The starting design was an antibody Fv modelled against a mostly helical face of an exocyst complex subunit EXOC6/Sec15 C-terminal domain-containing protein.

Target sequence: MMFEMREQYGEILLKKWNLTFRQVLDQDNFSPIPVATEEEYRQFTSQFPFQDPELDKLPFPKKLPFSEFVPRVYSQLKEFIYACLKYYEDLHLRYASTHTHTHTHTHTYNI

Starting design: VH: EVQLQESGAELVRPGTSVKMSCKAAGYTFTPGSIGWVKQRPGHGLEWIGDIIPRKGKTNYNEKFKGKATLTADTSSSTAYMQLSSLTSEDSALYYCARYYYEILRLNEYWGQGTLVTVSA VL: DIVMTQSPASLSASVGETVTITCRASENIELALTWYQQKQGKSPQLLVYNADDLSEGVPSRFSGSGSGTQFSLKINSLQPEDFGSYYCQHSWTRPFTFGTGTKLEIK

Structure prediction before any mutation:
């Protein structure tokens, strides 16, 4: 029962993830991001593990070797993974709490 | 507060063309899509097509190919729809809507509509 | 093109009643279904997306359900402000066609 609930919720959530992911891809331009300042450069490159010392040295204006898809999907994927882990943790705690509560009441009553 | 402002009502003659606008305010225009919808009394809502302003890519319902032309100007945050070779069947209320997807979420806003009346 | 068919076409109900509107897709659209409410003289407003996710600010008396080809919008404890027209729309493949519509009138 607990295992079956996790599988059903996970399947629904993955389907919704896939549906919205397709639209995120559809709406992306797949073009290098132009940046005019260090602030703009850090705005995008700080969102995911990215290091490019040669690009760091280039003068502004310059272009990032990726579209907004990359940092956007990386951060949203992290959020999705943590949401899945929190759901399974909450479901486990709810089952464990129900089982512990039943045992505690039974022992108390018999004494 | 209205985030999409459509152009005013149009009274036009058959066989002519009309171009209406959909201007965004208070947000970045280029993420997402701008869709266009036709509504006539008794016919419900009809999806005409959409444009992805960041790509300039258009998608049309086959029913409206050759009738509608969608464009966008990202510098002015304005999307446009032109209807050509107008007939009385084109008399309708035309909405624009912006839909912007995030993972597991949809953000969507509608304009107030542009009334087009085709009269001989 | 995917044809979206709504039932009923029109419906009358009293304040406080519970109503259900259905939407059928001619092809499997998984969970790619959106519900709109349109009040007289106003633009459509998003109620539900992904079949069962409520848009921000939508009262909890609204709920969506279904998957594949059969979907429902349920309105519990109907309020006077709920009358108007309701449309489903799919977002599976273009064109993103709308349902035929349901007009909800309050007795």
């Amino acid at each position: 029962m607990m295992f079956e609930m996790r599988e059903q919720y996970g399947e629904i959530l993955l389907k919704k993830w896939n549906l919205t992911f397709r639209q995120v891809l559809d709406q992306d331009n797949f073009s290098p991001i132009p940046v005019a300042t260090e602030e703009e450069y850090r705005q995008f490159t700080s969102q995911f593990p990215f290091q490019d010392p040669e690009l760091d040295k280039l003068p502004f204006p310059k272009k990032l070797p990726f579209s907004e898809f990359v940092p956007r999907v990386y951060s949203q994927l992290k959020e999705f993974i943590y949401a899945c882990l929190k759901y399974y943790e909450d479901l486990h705690l709810r089952y464990a709490s129900t089982h512990t509560h039943t045992h505690t009441h039974t022992h108390t009553y018999n004494i | 507060e209205v985030q999409l402002q459509e152009s005013g009502a149009e009274l036009v003659r058959p066989g002519t063309s009309v171009k209406m606008s959909c201007k965004a305010a208070g947000y970045t225009f280029t993420p997402g899509s701008i869709g266009w919808v036709k509504q006539r009394p008794g016919h419900g809502l009809e999806w005409i097509g959409d444009i992805i302003p960041r790509k300039g890519k258009t998608n049309y319902n086959e029913k409206f190919k050759g009738k509608a032309t969608l464009t966008a100007d990202t510098s002015s945050s304005t999307a446009y729809m032109q209807l050509s070779s107008l007939t009385s069947e084109d008399s309708a209320l035309y909405y624009c809507a912006r839909y912007y997807y995030e993972i597991l979420r949809l953000n969507e806003y509608w304009g107030q509509g542009t009334l087009v009346t085709v009269s001989a | 093109d995917i044809v979206m068919t709504q039932s009923p076409a029109s419906l009358s109900a009293s304040v406080g009643e519970t109503v259900t509107i259905t939407c059928r897709a001619s092809e499997n659209i998984e969970l790619a279904l959106t519900w709109y409410q349109q009040k007289q003289g106003k633009s459509p407003q998003l109620l539900v997306y992904n079949a069962d996710d409520l848009s921000e600010g939508v009262p909890s008396r609204f709920s969506g359900s279904g998957s594949g080809t059969q979907f429902s919008l349920k309105i519990n404890s109907l309020q006077p402000e709920d009358f108007g027209s309701y449309y489903c729309q799919h977002s599976w493949t273009r064109p993103f066609t709308f349902g035929t519509g349901t007009k909800l009138e309050i007795k």

All structures and binding effects described here were predicted, not measured. Numbering is sequential along each chain; binder residues are marked VH or VL, and unmarked residues belong to the target.

In CDR-H3, VH Ile103 and VH Leu104 lay against a patch containing Trp17, Phe21 and Phe80, while the backbone of VH Tyr101 hydrogen-bonded to Gln27 and Arg72. VH Arg54 formed a salt bridge with Glu68. On the light-chain side, VL Trp92 rested on Leu19 and Arg22, VL Asp52 and VL Asp53 paired with Lys16, and VL Arg94 paired with Asp26.

After mutation of VL arginine 94 to serine, predicted binding was reduced. Serine has neither the charge nor the reach to replace the salt bridge to Asp26, which may explain the loss, although the variant could not be placed reliably. The starting sequence remained the working design.

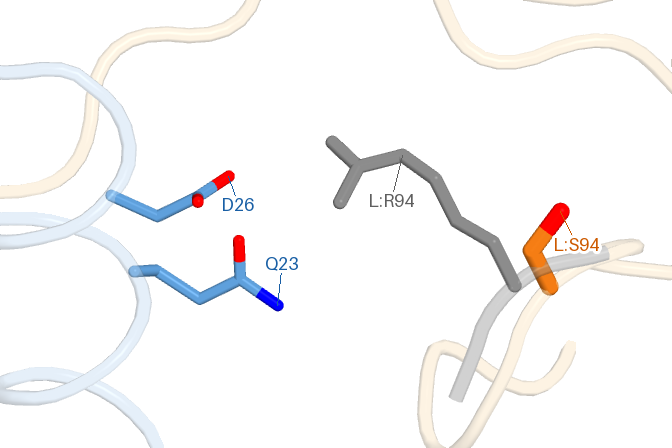
VL arginine 94 to serine near Gln23 and Asp26, with the old side chain gray, the new one orange and target residues blue. Here and below, any dashes link polar atoms that lie close in one sampled model; some don't hold up in repeat predictions, and the text doesn't count them.

Combining VH isoleucine 103 to leucine with VL arginine 94 to glutamate greatly weakened predicted binding relative to the working design. No trustworthy pose emerged. Glutamate would put a negative charge near Asp26, and leucine might fit differently against Trp17 and Phe21, but their effects could not be separated.

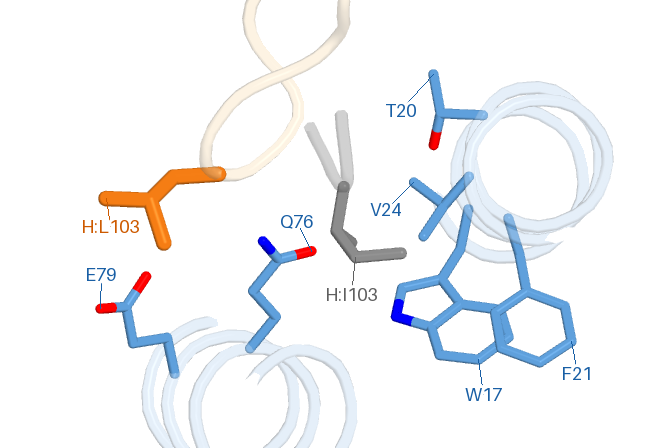
VH isoleucine 103 to leucine, laid onto the earlier pose beside Trp17, Phe21 and Gln76.

For VH isoleucine 103 to valine, the prediction was neutral. The smaller side chain kept Trp17 and Gln76 but exchanged Phe21 for Thr20. Its backbone gained a hydrogen bond to Thr20, while VH Leu104 lost its own, along with contact with Lys16 and Trp17. Gains and losses apparently balanced, and isoleucine stayed.

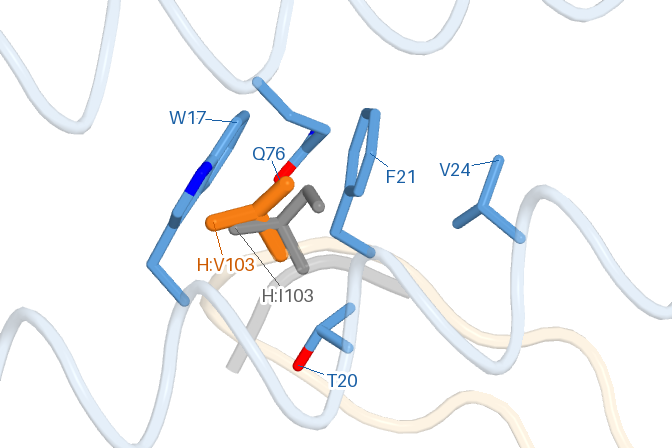
VH isoleucine 103 to valine among Trp17, Thr20, Phe21 and Gln76.

After VH tyrosine 101 to phenylalanine and VL serine 91 to valine, modelled binding was essentially unchanged. Phenylalanine preserved the backbone hydrogen bonds to Gln27 and Arg72, suggesting that the tyrosine hydroxyl mattered little. VL Val91 gained a backbone hydrogen bond to Gln23 as VL Trp92 lost its bond to Arg22. Neither mutation was kept.

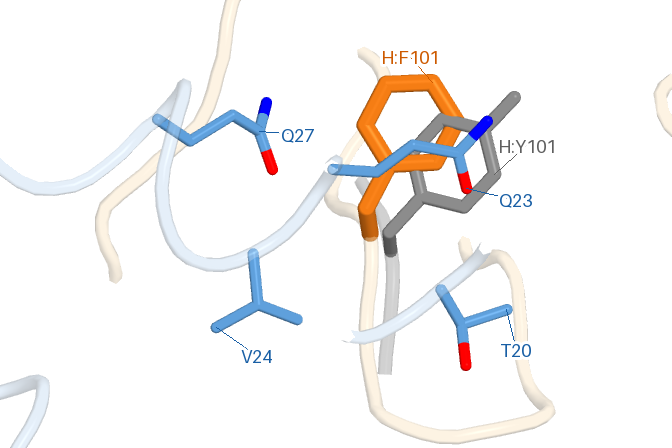
VH tyrosine 101 to phenylalanine beside Thr20, Gln23 and Gln27.

Mutating VH arginine 54 to lysine left predicted binding about level with the working design. Lysine retained the Glu68 salt bridge and Asn29 contact and also paired with Asp28, but it sat near the positive Arg72. Repulsion may have offset the new attraction, and arginine was retained.

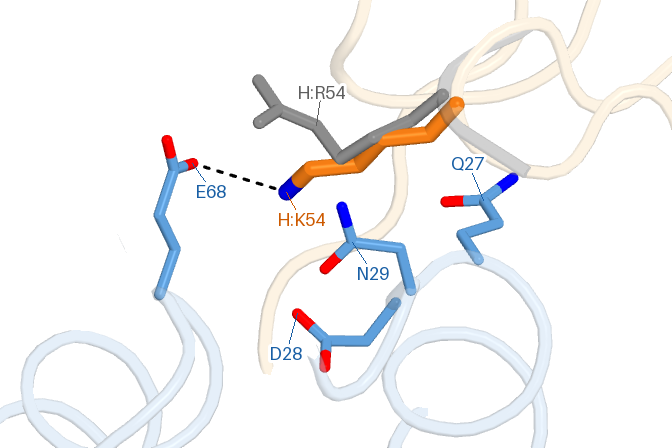
VH arginine 54 to lysine near Asp28, Asn29 and Glu68.

For VH isoleucine 103 to arginine together with VL leucine 31 to phenylalanine, the prediction was favorable. VH Arg103 left Trp17 and Phe21 to lie along Ser75 and Glu79, keeping the backbone hydrogen bond to Gln76. An acidic neighbor plausibly suited it, though no salt bridge appeared. In CDR-L1, the larger ring of VL Phe31 reached beyond Lys16 to Ile12 and Lys15. Either mutation could have driven the gain, and both entered the working design.

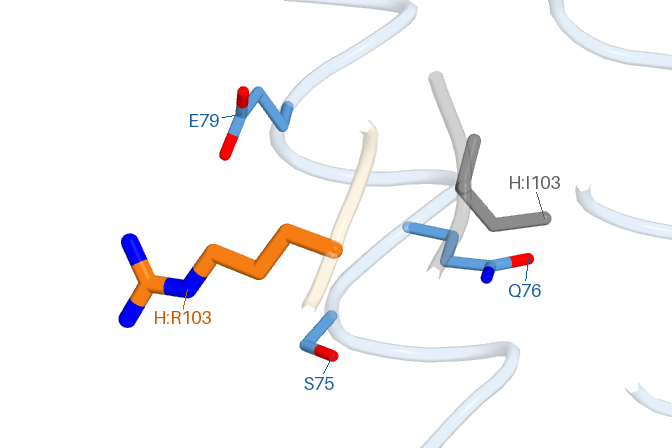
VH isoleucine 103 to arginine beside Ser75, Gln76 and Glu79, with the old binder laid onto the new pose.

After VH tyrosine 101 to lysine, computed binding was reduced. Lysine still touched Thr20 and Gln23, but its backbone bonded to Gln76 in place of Arg72, and VH Arg103 lost contact with Ser75. A flexible, charged side chain may have supported the loop less well than a ring. Tyrosine stayed.

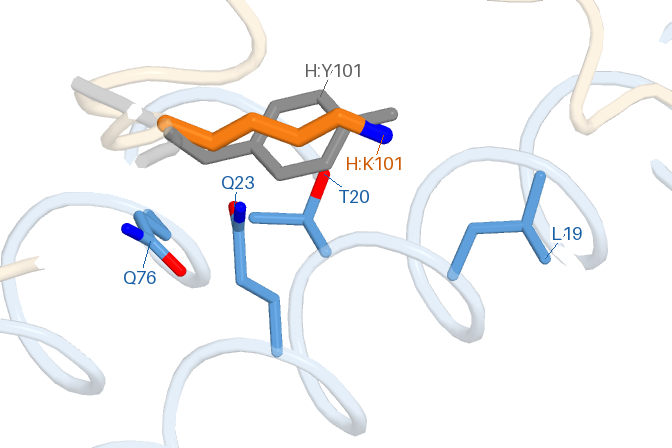
VH tyrosine 101 to lysine near Thr20, Gln23 and Gln76.

Changing VH lysine 55 to arginine made little difference to predicted binding. Arginine kept the hydrogen bond to the Asp26 backbone and gave up the one to Asp28, lying instead across Asp28, Asn29 and Phe30. This looked like an even trade, and it was not carried forward.

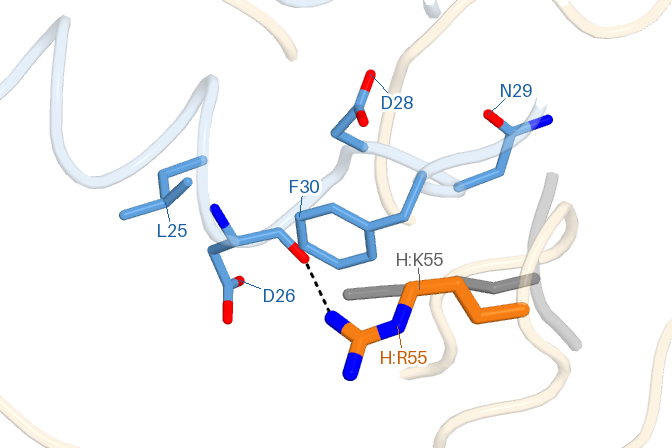
VH lysine 55 to arginine beside Asp26, Asp28, Asn29 and Phe30.

For VH arginine 103 to tyrosine, the prediction was unfavorable. Tyrosine still met Glu79 but lost Ser75 and the backbone hydrogen bond to Gln76, and VH Leu104 came away from Phe80. Bulk alone seemed insufficient here; arginine, which was retained, probably offered useful flexibility or charge.

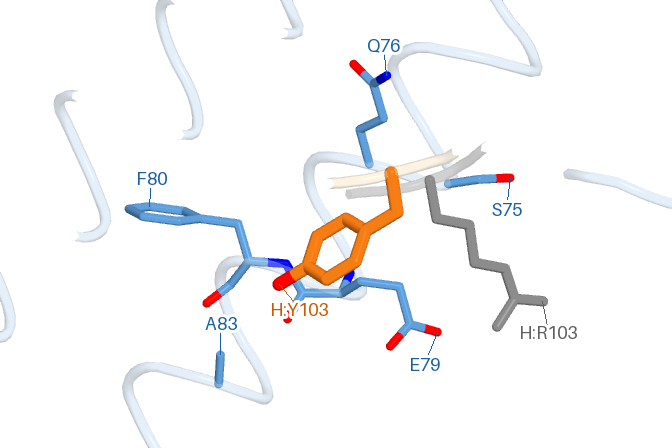
VH arginine 103 to tyrosine near Ser75, Gln76, Glu79 and Phe80.

After VH arginine 103 to isoleucine and VL phenylalanine 96 to tyrosine, predicted binding fell. Isoleucine returned to Trp17 and Phe21, and VL Tyr96 hydrogen-bonded to Gln23 where phenylalanine had made no lasting contact. Elsewhere, VH Tyr100 gained contact with Arg72, while VH Arg54 lost its packing against Glu68. The result was consistent with a preference for VH Arg103, but the accompanying mutation left that unproven. Both mutations were dropped.

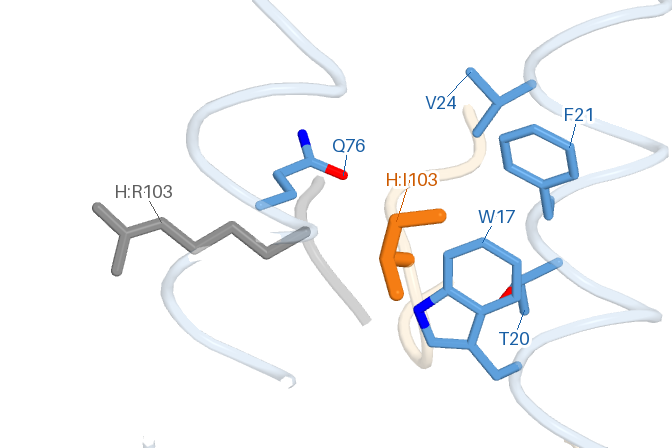
VH arginine 103 to isoleucine beside Trp17, Phe21 and Gln76, with the old binder laid onto the new pose.

Mutating VH tyrosine 101 to glutamate sharply weakened modelled binding, and it was discarded. The variant had no dependable pose, so contacts could not explain the result. Since lysine had also fared poorly and phenylalanine had been tolerated, the site against Thr20 and Gln23 appeared to prefer an aromatic ring to either charge.

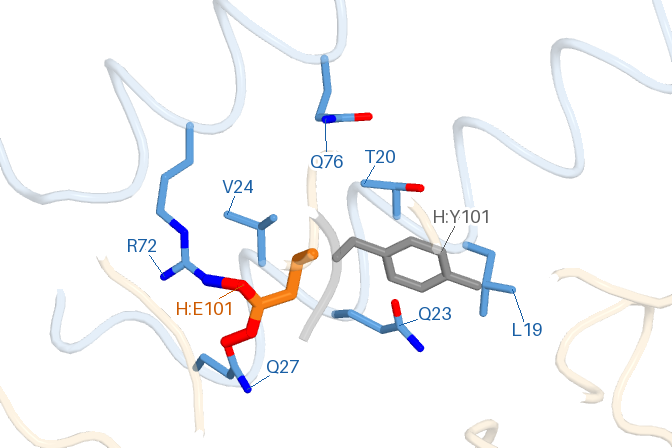
VH tyrosine 101 to glutamate with Thr20, Gln23, Gln27 and Arg72.

For VH tyrosine 100 to glutamine with VH leucine 104 to aspartate, the prediction was unfavorable. At VH position 100, both residues only grazed the target. Leucine, however, had nestled against Thr20, Gln76, Glu79 and Phe80, and aspartate held none of them. The hydrogen bonds from VH Ser33 to Gln27 and VH Tyr101 to Arg72 also disappeared. Placing an acid beside Phe80 and Glu79 was a plausible cause, though not isolated. Neither mutation was kept.

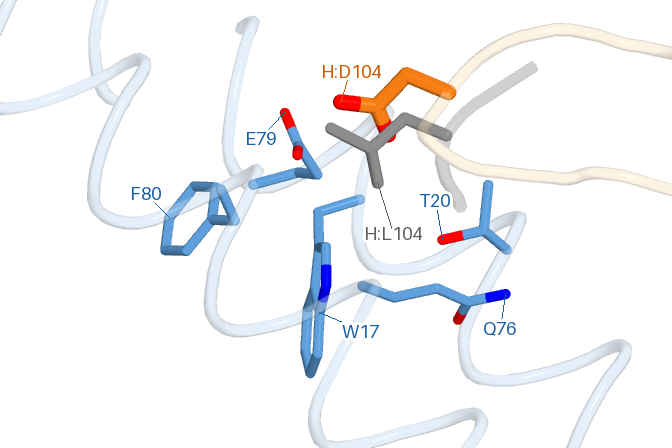
VH leucine 104 to aspartate among Trp17, Thr20, Gln76, Glu79 and Phe80.

After VH proline 31 to arginine, predicted binding improved. This CDR-H1 proline had rested on Arg72, whereas arginine formed a salt bridge with Glu68, already the partner of VH Arg54. VH Tyr100 also regained its packing against Arg72. The added charge pairing and the restored ring contact may both have helped, and VH Arg31 joined the working design.

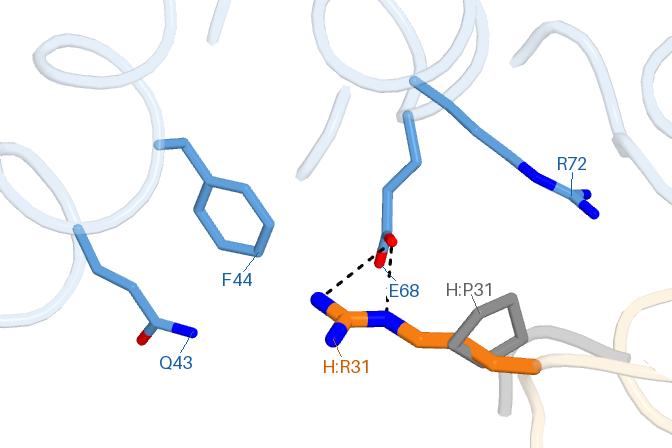
VH proline 31 to arginine near Gln43, Phe44, Glu68 and Arg72.

Pairing VH arginine 103 to histidine with VH leucine 104 to tyrosine left predicted binding far weaker than in the new working design. Histidine hydrogen-bonded to Ser75 but lacked the backbone bond to Gln76. Tyrosine lay against Lys16 and Trp17, abandoning leucine's contacts with Thr20, Gln76, Glu79 and Phe80. The ring may have been too large for that space, but either mutation could have contributed, and both were set aside.

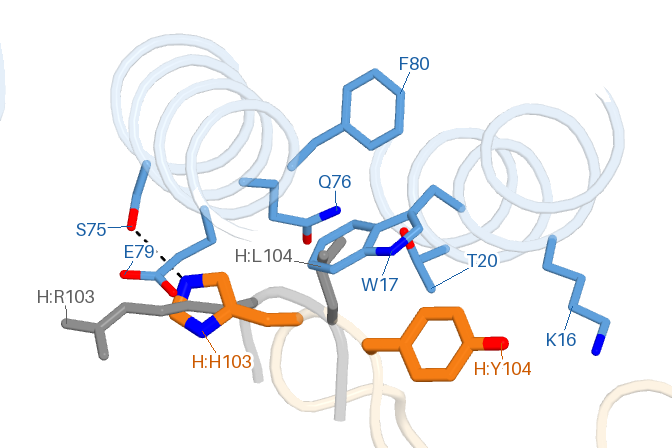
VH leucine 104 to tyrosine and VH arginine 103 to histidine near Lys16, Trp17, Ser75, Gln76 and Glu79.

For VH tyrosine 100 to glutamine with VL aspartate 53 to asparagine, the prediction was strongly unfavorable. Glutamine only brushed Arg72, and neutral asparagine could not keep the salt bridge to Lys16. VH Arg31 now sat near the like-charged Arg72, VH Tyr101 lost its backbone bond to that residue, and VH Leu104 slipped from Thr20 and Gln76. The disruption could not be assigned to either mutation alone, and neither was adopted.

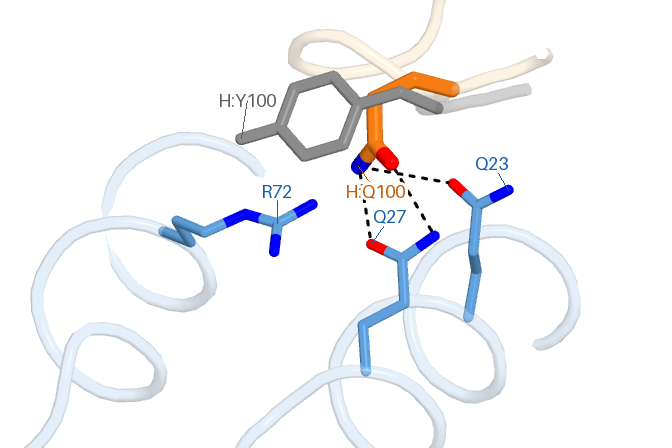
VH tyrosine 100 to glutamine beside Gln23, Gln27 and Arg72.

After VH arginine 31 to serine and VH tyrosine 100 to asparagine, computed binding was greatly reduced. Neither short side chain stayed in touch with the target, so the former's salt bridge to Glu68 and the latter's packing against Arg72 vanished together. CDR-H2 also loosened around Asp26, Asp28 and Glu68. New contacts with Gln27 and Val24 apparently did not compensate, and the working design stood.

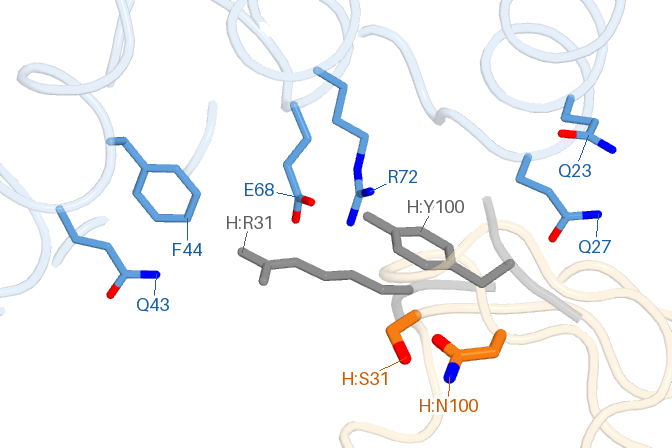
VH arginine 31 to serine and VH tyrosine 100 to asparagine near Gln27, Glu68 and Arg72.

The best design overall carried VH proline 31 to arginine, VH isoleucine 103 to arginine and VL leucine 31 to phenylalanine. It was predicted to bind far better than the start, with moderate confidence in the modelled interface.

Final design: VH: EVQLQESGAELVRPGTSVKMSCKAAGYTFTRGSIGWVKQRPGHGLEWIGDIIPRKGKTNYNEKFKGKATLTADTSSSTAYMQLSSLTSEDSALYYCARYYYERLRLNEYWGQGTLVTVSA VL: DIVMTQSPASLSASVGETVTITCRASENIEFALTWYQQKQGKSPQLLVYNADDLSEGVPSRFSGSGSGTQFSLKINSLQPEDFGSYYCQHSWTRPFTFGTGTKLEIK

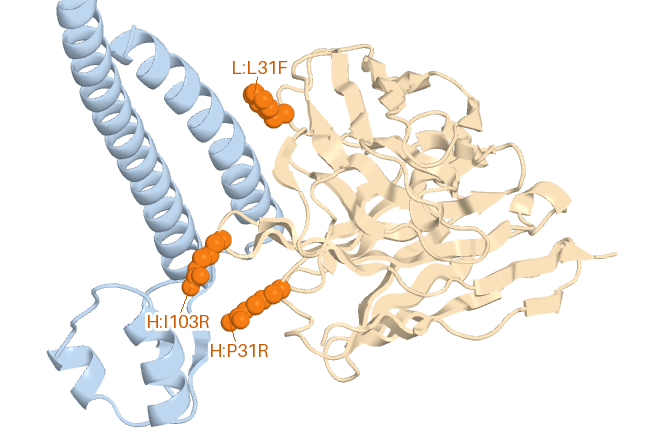
The whole final complex, with the target pale blue, the binder pale orange and side chains that differ from the start as orange spheres.

Against this target, the predictions favored a CDR-H3 with an aromatic ring at VH 101 against Thr20 and Gln23, and arginine at VH 103 alongside Glu79, its backbone bonded to Gln76. They also pointed to tyrosine at VH 100 against Arg72, leucine at VH 104 between Trp17 and Phe80, and phenylalanine at VL 31 over Ile12, Lys15 and Lys16, although that evidence came only from paired mutations.

Around this core, they favored complementary charge: positive side chains at VH 31 and VH 54 for Glu68, arginine at VL 94 for Asp26, and probably aspartate at VL 53 for Lys16. Lysine and arginine were about interchangeable at VH 54 and VH 55. The changes to avoid were a charge at VH 101, tyrosine at VH 103 and removal of the charged partners, along with, less certainly, histidine at VH 103, an amide at VH 100, and an acid or bulky ring at VH 104.